# Substitutions in a nanobody designed against Dysgonomonas PhnB

Target, the PhnB protein from Dysgonomonas: MLVKAYITFDGQAEEALNFYREVFNGKIENMIRYGDGKGDTLADQLDESTKNRIENARLDFGNNCFNVSDILPGERFIVGNNIHLDIVFFDDKNVKETFDKLAVGAEIIEPLGAKPFSPNYGNLTDRFGINWSIMQMPKRN

Starting nanobody, numbered sequentially along the chain: QLQLVESGGGLVQAGGSMRLSCAASRNIENYTVGWHRQAPGKQRELVAKILGGIPLYADSVKGRFTISRDNTKNTVYLQMNSLKVEDTAVYYCAAYFRIDRYTYWGQGTQVTVSS

A model of the two together, with the target as the first chain:
């Protein structure tokens, strides 16, 4: 069994994908826009902004992936605070770099730094409203 | 599983009107819902759909058919006006949600337009 995130946006999915691709050194796969009209000739009637919205795309990075899409105009959209995505590092490589990249335009909730439970922990809501926690696993001796 | 049930079909004279209903077993507010039809000996064709509140129509039915949605009743409607003999077909409701990546189909309702 596998658990996977599926993240929705209100028109910003492509911008967010490009942002996360840079943050995670990932690859965008299977990008489909509402205007692509695969087997559906009615999609040509959409306005340009709706055509360009992402119906579905995937970001692959290492052994991780998540999917994104844009809602359509008029669909209900609510940004919440009850879910965080945890990024766990097993060494100190790239911890600060990843946090600093995510932090561009973010609300920093807990600045990255040493805590009793982790040599590097931080917490933020990014510029798209997604909640992230970054944690370096402590070494055991 | 999402279930879709069409109703409202029947016999109508050319130039007449008919309203089809597609009742869903649960909330379909975020679904793309469409009406397809299949005439005898022909392939199934999409005639109308609601994409995020945006109604879209095949050229053959523009100006005559209207698709609408009532989310309080989990129901999508197809109002068919100025009916033609060529509109005779079995009409199917279909619902698709991008996260499911699966299309749910109803059993269909027959519409027969007599001259």

All structures and binding effects here are model predictions, and experiments might show otherwise.

## CDR2 and CDR3 side chains

Substituting I to F at position 54 greatly reduced predicted engagement relative to the starting design, the first template. In CDR2, I54 had rested against target L46, whereas the variant could not be placed reliably. The ring may have fitted this spot poorly.

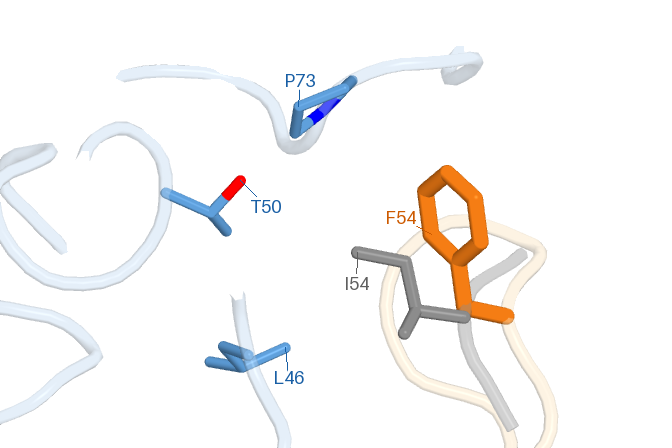
I to F at position 54, with the old side chain gray, the new one orange, and target L46, T50 and P73 blue. In every panel, a dashed line is a polar contact in that particular model; the description keeps to bonds found in a majority of the models.

All told, the variant with I to P at position 99 and R to G at position 101 was predicted to bind more weakly. In CDR3, I99 had packed against target Y6 and R101 had grazed target N56. No dependable pose remained, and either substitution could have altered the loop's shape.

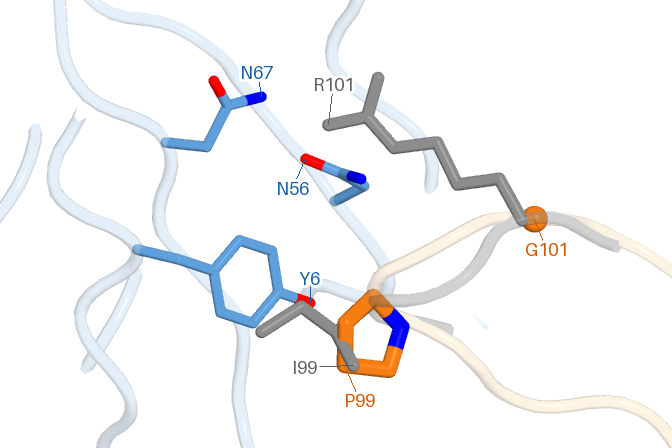
I to P at position 99 and R to G at position 101, near target Y6, N56 and N67.

After R to V at position 98 and R to H at position 101, the modelled hold was far looser than the template's, with no settled pose. Binder R98 had formed a hydrogen bond with target Y34 and a salt bridge with target E75. Valine's side chain can make neither, a plausible cause that this step did not isolate.

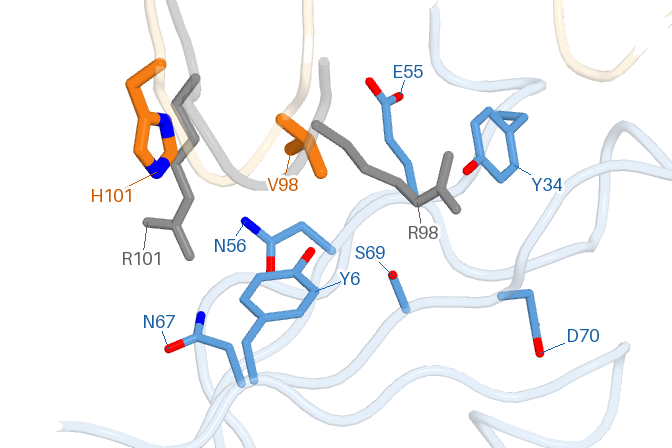
R to V at position 98 and R to H at position 101, near target Y34, N56 and S69.

The predicted effect of L to E at position 56 was a reduction in binding. In CDR2, L56 had lain against target L42, Q45 and L46. The variant's placement was uncertain, but a charge probably suited this largely nonpolar patch poorly.

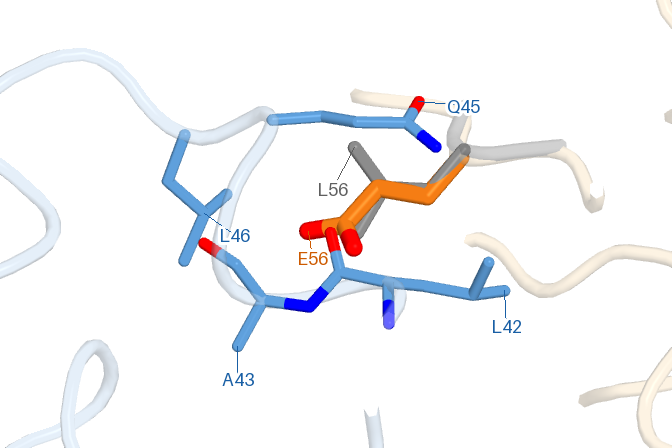
L to E at position 56, laid onto the earlier pose beside target L42, Q45 and L46.

## Positions across the three loops

The next step evaluated Y to F at position 31, giving a looser predicted binder than the template. Neither version of this CDR1 residue touched the target consistently, so contacts did not explain the loss.

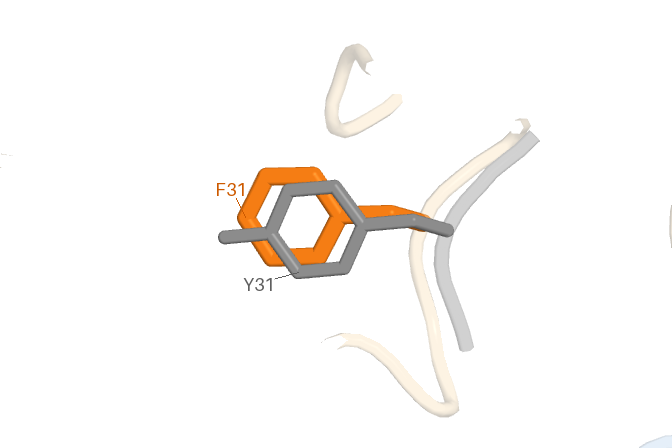
Y to F at position 31, with no target residue near enough to draw.

Substituting I to M at position 54 reduced predicted engagement and left the pose unresolved. Methionine is also hydrophobic, suggesting that isoleucine's compact, branched shape mattered beside target L46.

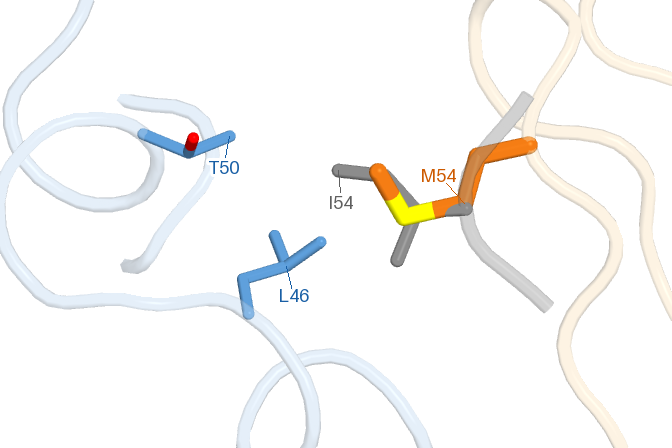
I to M at position 54, near target L46 and T50.

Overall, the variant with I to R at position 99 showed about the same predicted binding, and the template was retained. Arginine still packed against target Y6, perhaps through its long aliphatic stem, although binder K49 lost its contact with target L42.

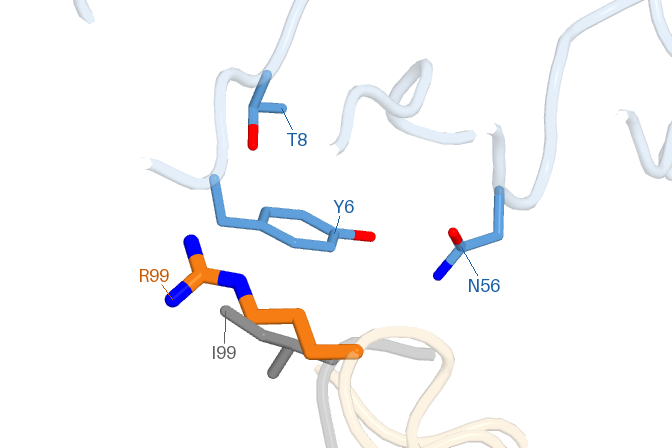
I to R at position 99, near target Y6, T8 and N56.

After I to F at position 54 and A to V at position 58, the binder was predicted to hold on more loosely. In the template, I54 had met target L46 and A58 had only brushed target L42. As with F54 alone, no reliable pose emerged, leaving valine's role unclear.

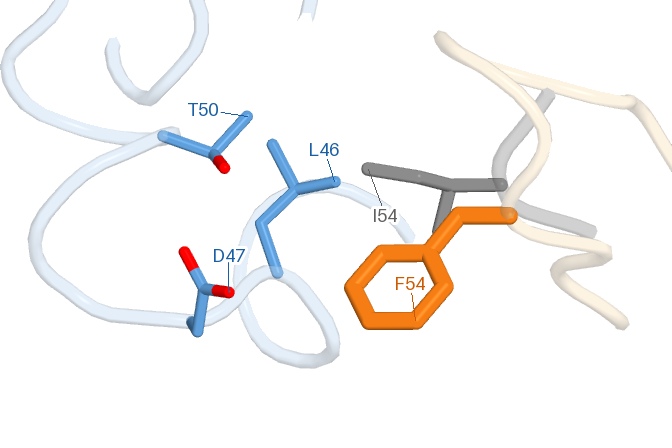
I to F at position 54, near target L46, D47 and T50.

## Position 30 in CDR1

For N to D at position 30, the computed effect was reduced binding. Binder N30 had made no lasting contact, and the variant's placement was doubtful. The added negative charge may have been repelled by nearby target E75.

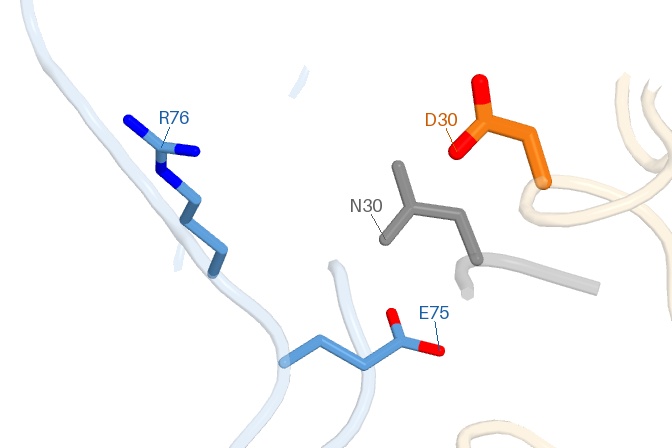
N to D at position 30, near target E75 and R76.

The following step tested N to R at position 30 and gave a far tighter predicted binder, which became the template. Unlike asparagine, arginine packed against target E75 and formed a salt bridge with it. Together with the aspartate result, this suggested that a long, positive side chain suited the site. Binder L51 and I54 also gained packing with target P73, and binder R98 with target I71, while L51 lost contact with target L46 and R98 lost its hydrogen bond to target Y34.

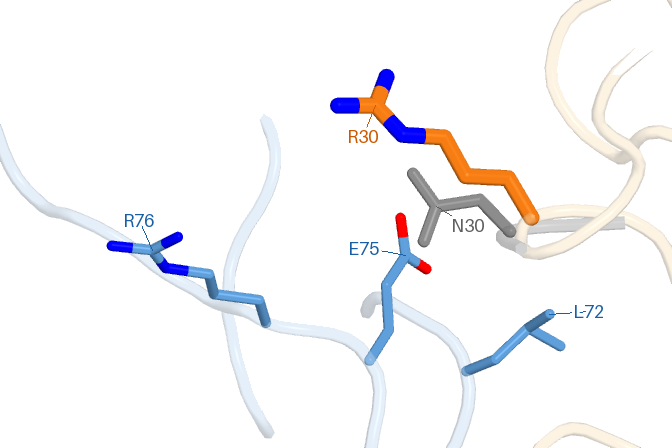
N to R at position 30, near target L72, E75 and R76.

Combining R to Y at position 30 with I to R at position 99 reduced predicted engagement relative to the new template. Binder Y30 merely grazed target R76, giving up the bridge to E75, while binder R99 kept the contact with target Y6. Among other shifts, binder K49 lost its salt bridge to target D40. Because R99 alone had been neutral earlier, position 30 was the likelier cause.

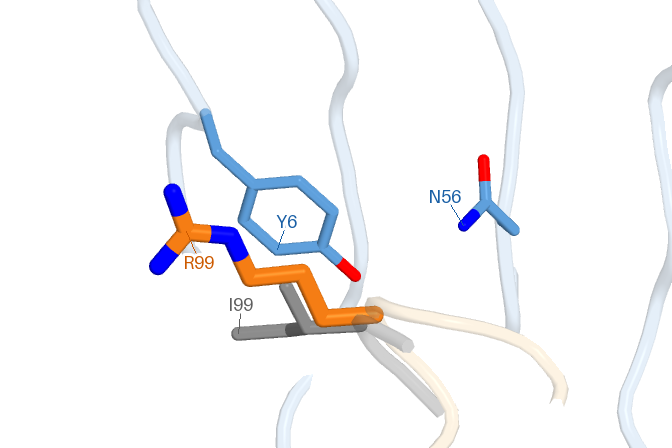
I to R at position 99, near target Y6 and N56.

## The CDR2 turn and CDR3

Taken together, G to S at position 53 and R to Q at position 101 strengthened predicted binding, and both entered the template. Binder S53 kept glycine's backbone hydrogen bond with target P73 and added one from its hydroxyl to that residue's backbone. Binder R101 had packed against target N56, whereas Q101 only skimmed target I32 and K38. Elsewhere, binder L51 regained target L46, binder L46 met target D40, and binder Y96 moved from target E55 to K38. The added hydrogen bond may have helped, but neither substitution was tested alone.

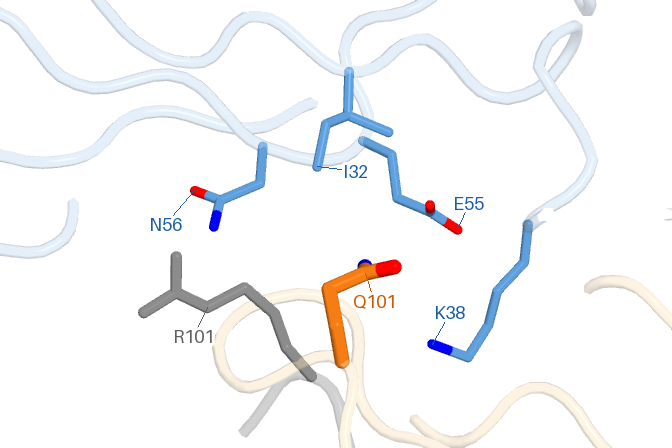
R to Q at position 101, near target I32, K38 and N56.

After S to A at position 53 and D to T at position 100, the modelled hold was looser than the template's. Alanine kept only the backbone-to-backbone bond with target P73, and binder position 100 had no stable contact before or after. This was consistent with a useful serine hydroxyl, though an indirect effect of threonine remained possible.

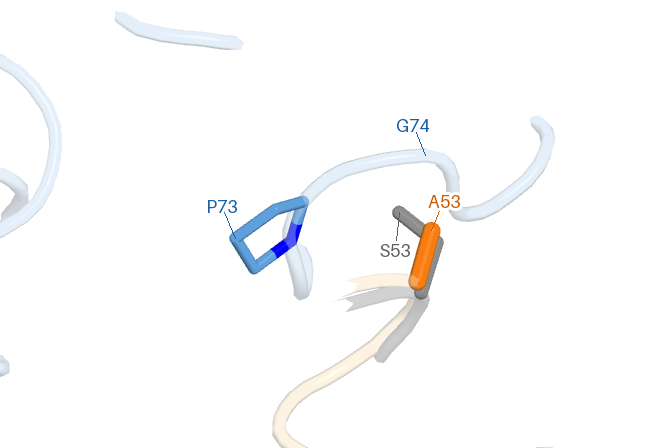
S to A at position 53, near target P73 and G74.

The predicted effect of F to Y at position 97 was neutral, and the substitution was not kept. Neither ring at this CDR3 position engaged the target steadily, so the added hydroxyl apparently found no partner there.

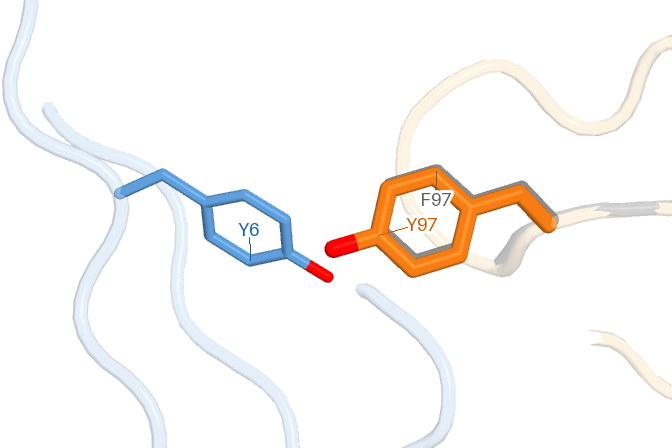
F to Y at position 97, near target Y6.

## The CDR2 face and neighbouring CDR1

Next came P to T at position 55, which yielded a looser predicted binder. Neither residue made persistent contact, but packing was lost between binder K49 and target L42, and between binder L51 and target P73. Proline's rigidity may have kept CDR2 in shape.

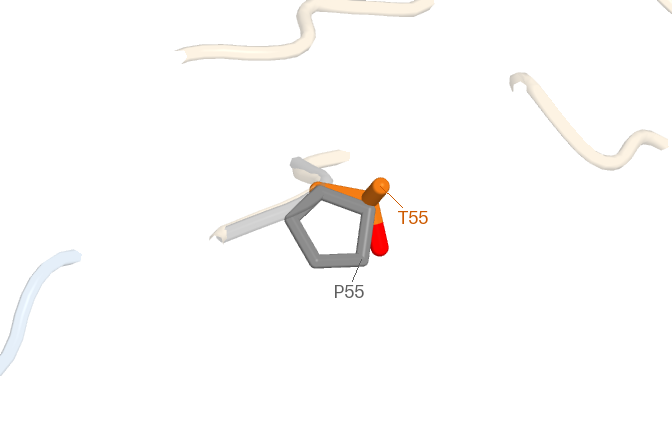
P to T at position 55, with no target residue near enough to draw.

Pairing E to Y at position 29 with K to L at position 49 sharply reduced predicted engagement. Binder E29 had lightly touched target L72 and R76, and Y29 packed against target E75 instead. Binder L49 lost lysine's salt bridge to target D40 and scarcely reached D40 or L42. That loss probably outweighed the new contact, although the substitutions were not separated.

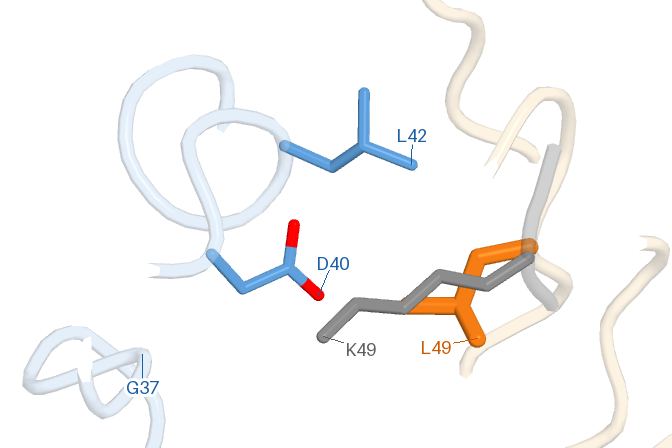
K to L at position 49, near target G37, D40 and L42.

All told, the variant with L to H at position 56 was predicted to bind far more weakly. Leucine's packing against target L42, Q45 and L46 gave way to an uncertain pose. As with glutamate, a more polar residue seemed ill suited to this patch.

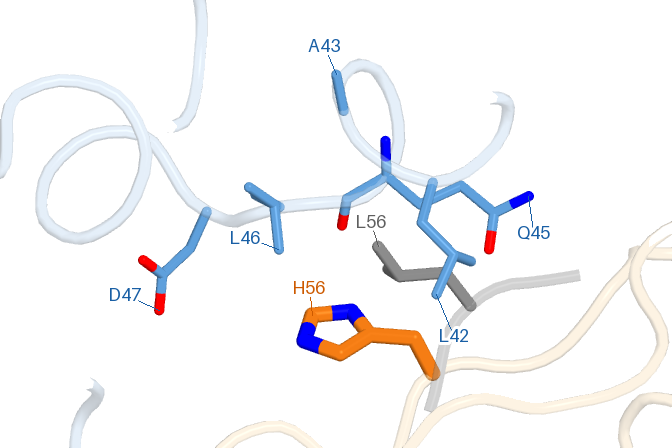
L to H at position 56, near target L42, Q45 and L46.

After L to I at position 51 and I to F at position 54, the predicted hold was looser than the template's. Binder L51 had reached target Y34, L46, L72 and P73, but I51 retained only Y34. Binder F54 kept target L46 and P73 and added T50. Isoleucine's earlier branching may have restricted packing at position 51, though F54 had also fared poorly alone.

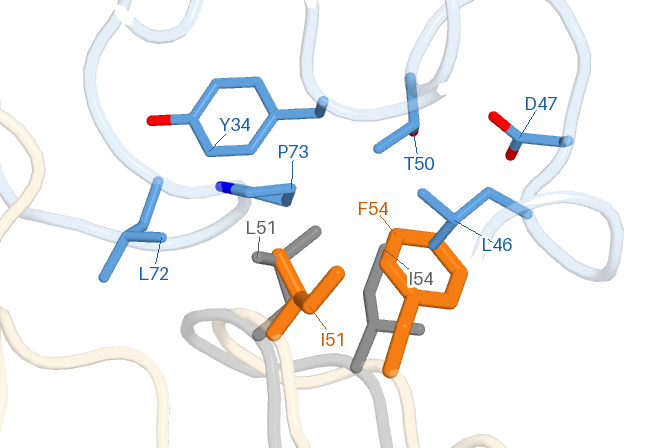
L to I at position 51 and I to F at position 54, near target Y34, L46, T50 and P73.

## The whole interface

The best design carried N to R at position 30, G to S at position 53 and R to Q at position 101. It was predicted to bind far more strongly than the start, with a confidently modelled interface.

Final sequence: QLQLVESGGGLVQAGGSMRLSCAASRNIERYTVGWHRQAPGKQRELVAKILGSIPLYADSVKGRFTISRDNTKNTVYLQMNSLKVEDTAVYYCAAYFRIDQYTYWGQGTQVTVSS

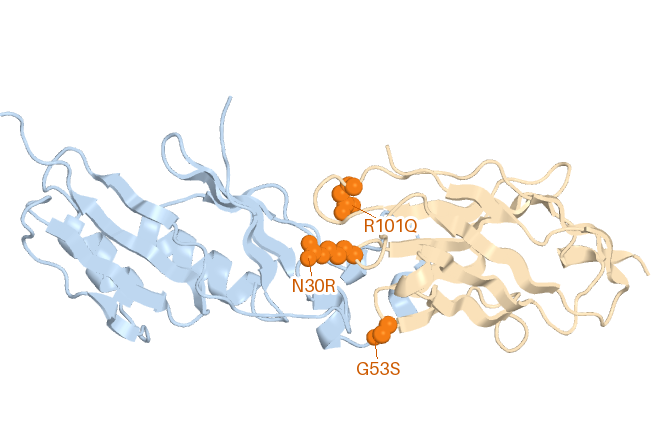
The final complex, with the target pale blue, the binder pale orange, and side chains that differ from the start as orange spheres.

The predictions favored positive side chains facing the target's acidic loop residues: binder R30 and R98 at target E75, and binder K49 at target D40. Of these, only position 30 was tested alone. They also favored aliphatic binder residues L51, I54 and L56 against the target surface formed by Y34, L42, L46, L72 and P73. A small hydrogen-bond donor at binder position 53 appeared to suit the backbone of target P73, while position 99 accepted isoleucine or arginine against target Y6.

The predictions argued against acidic residues at binder positions 30 and 56, histidine at 56, and phenylalanine or methionine at 54. They also favored keeping binder Y31 and P55, even though neither touched the target steadily.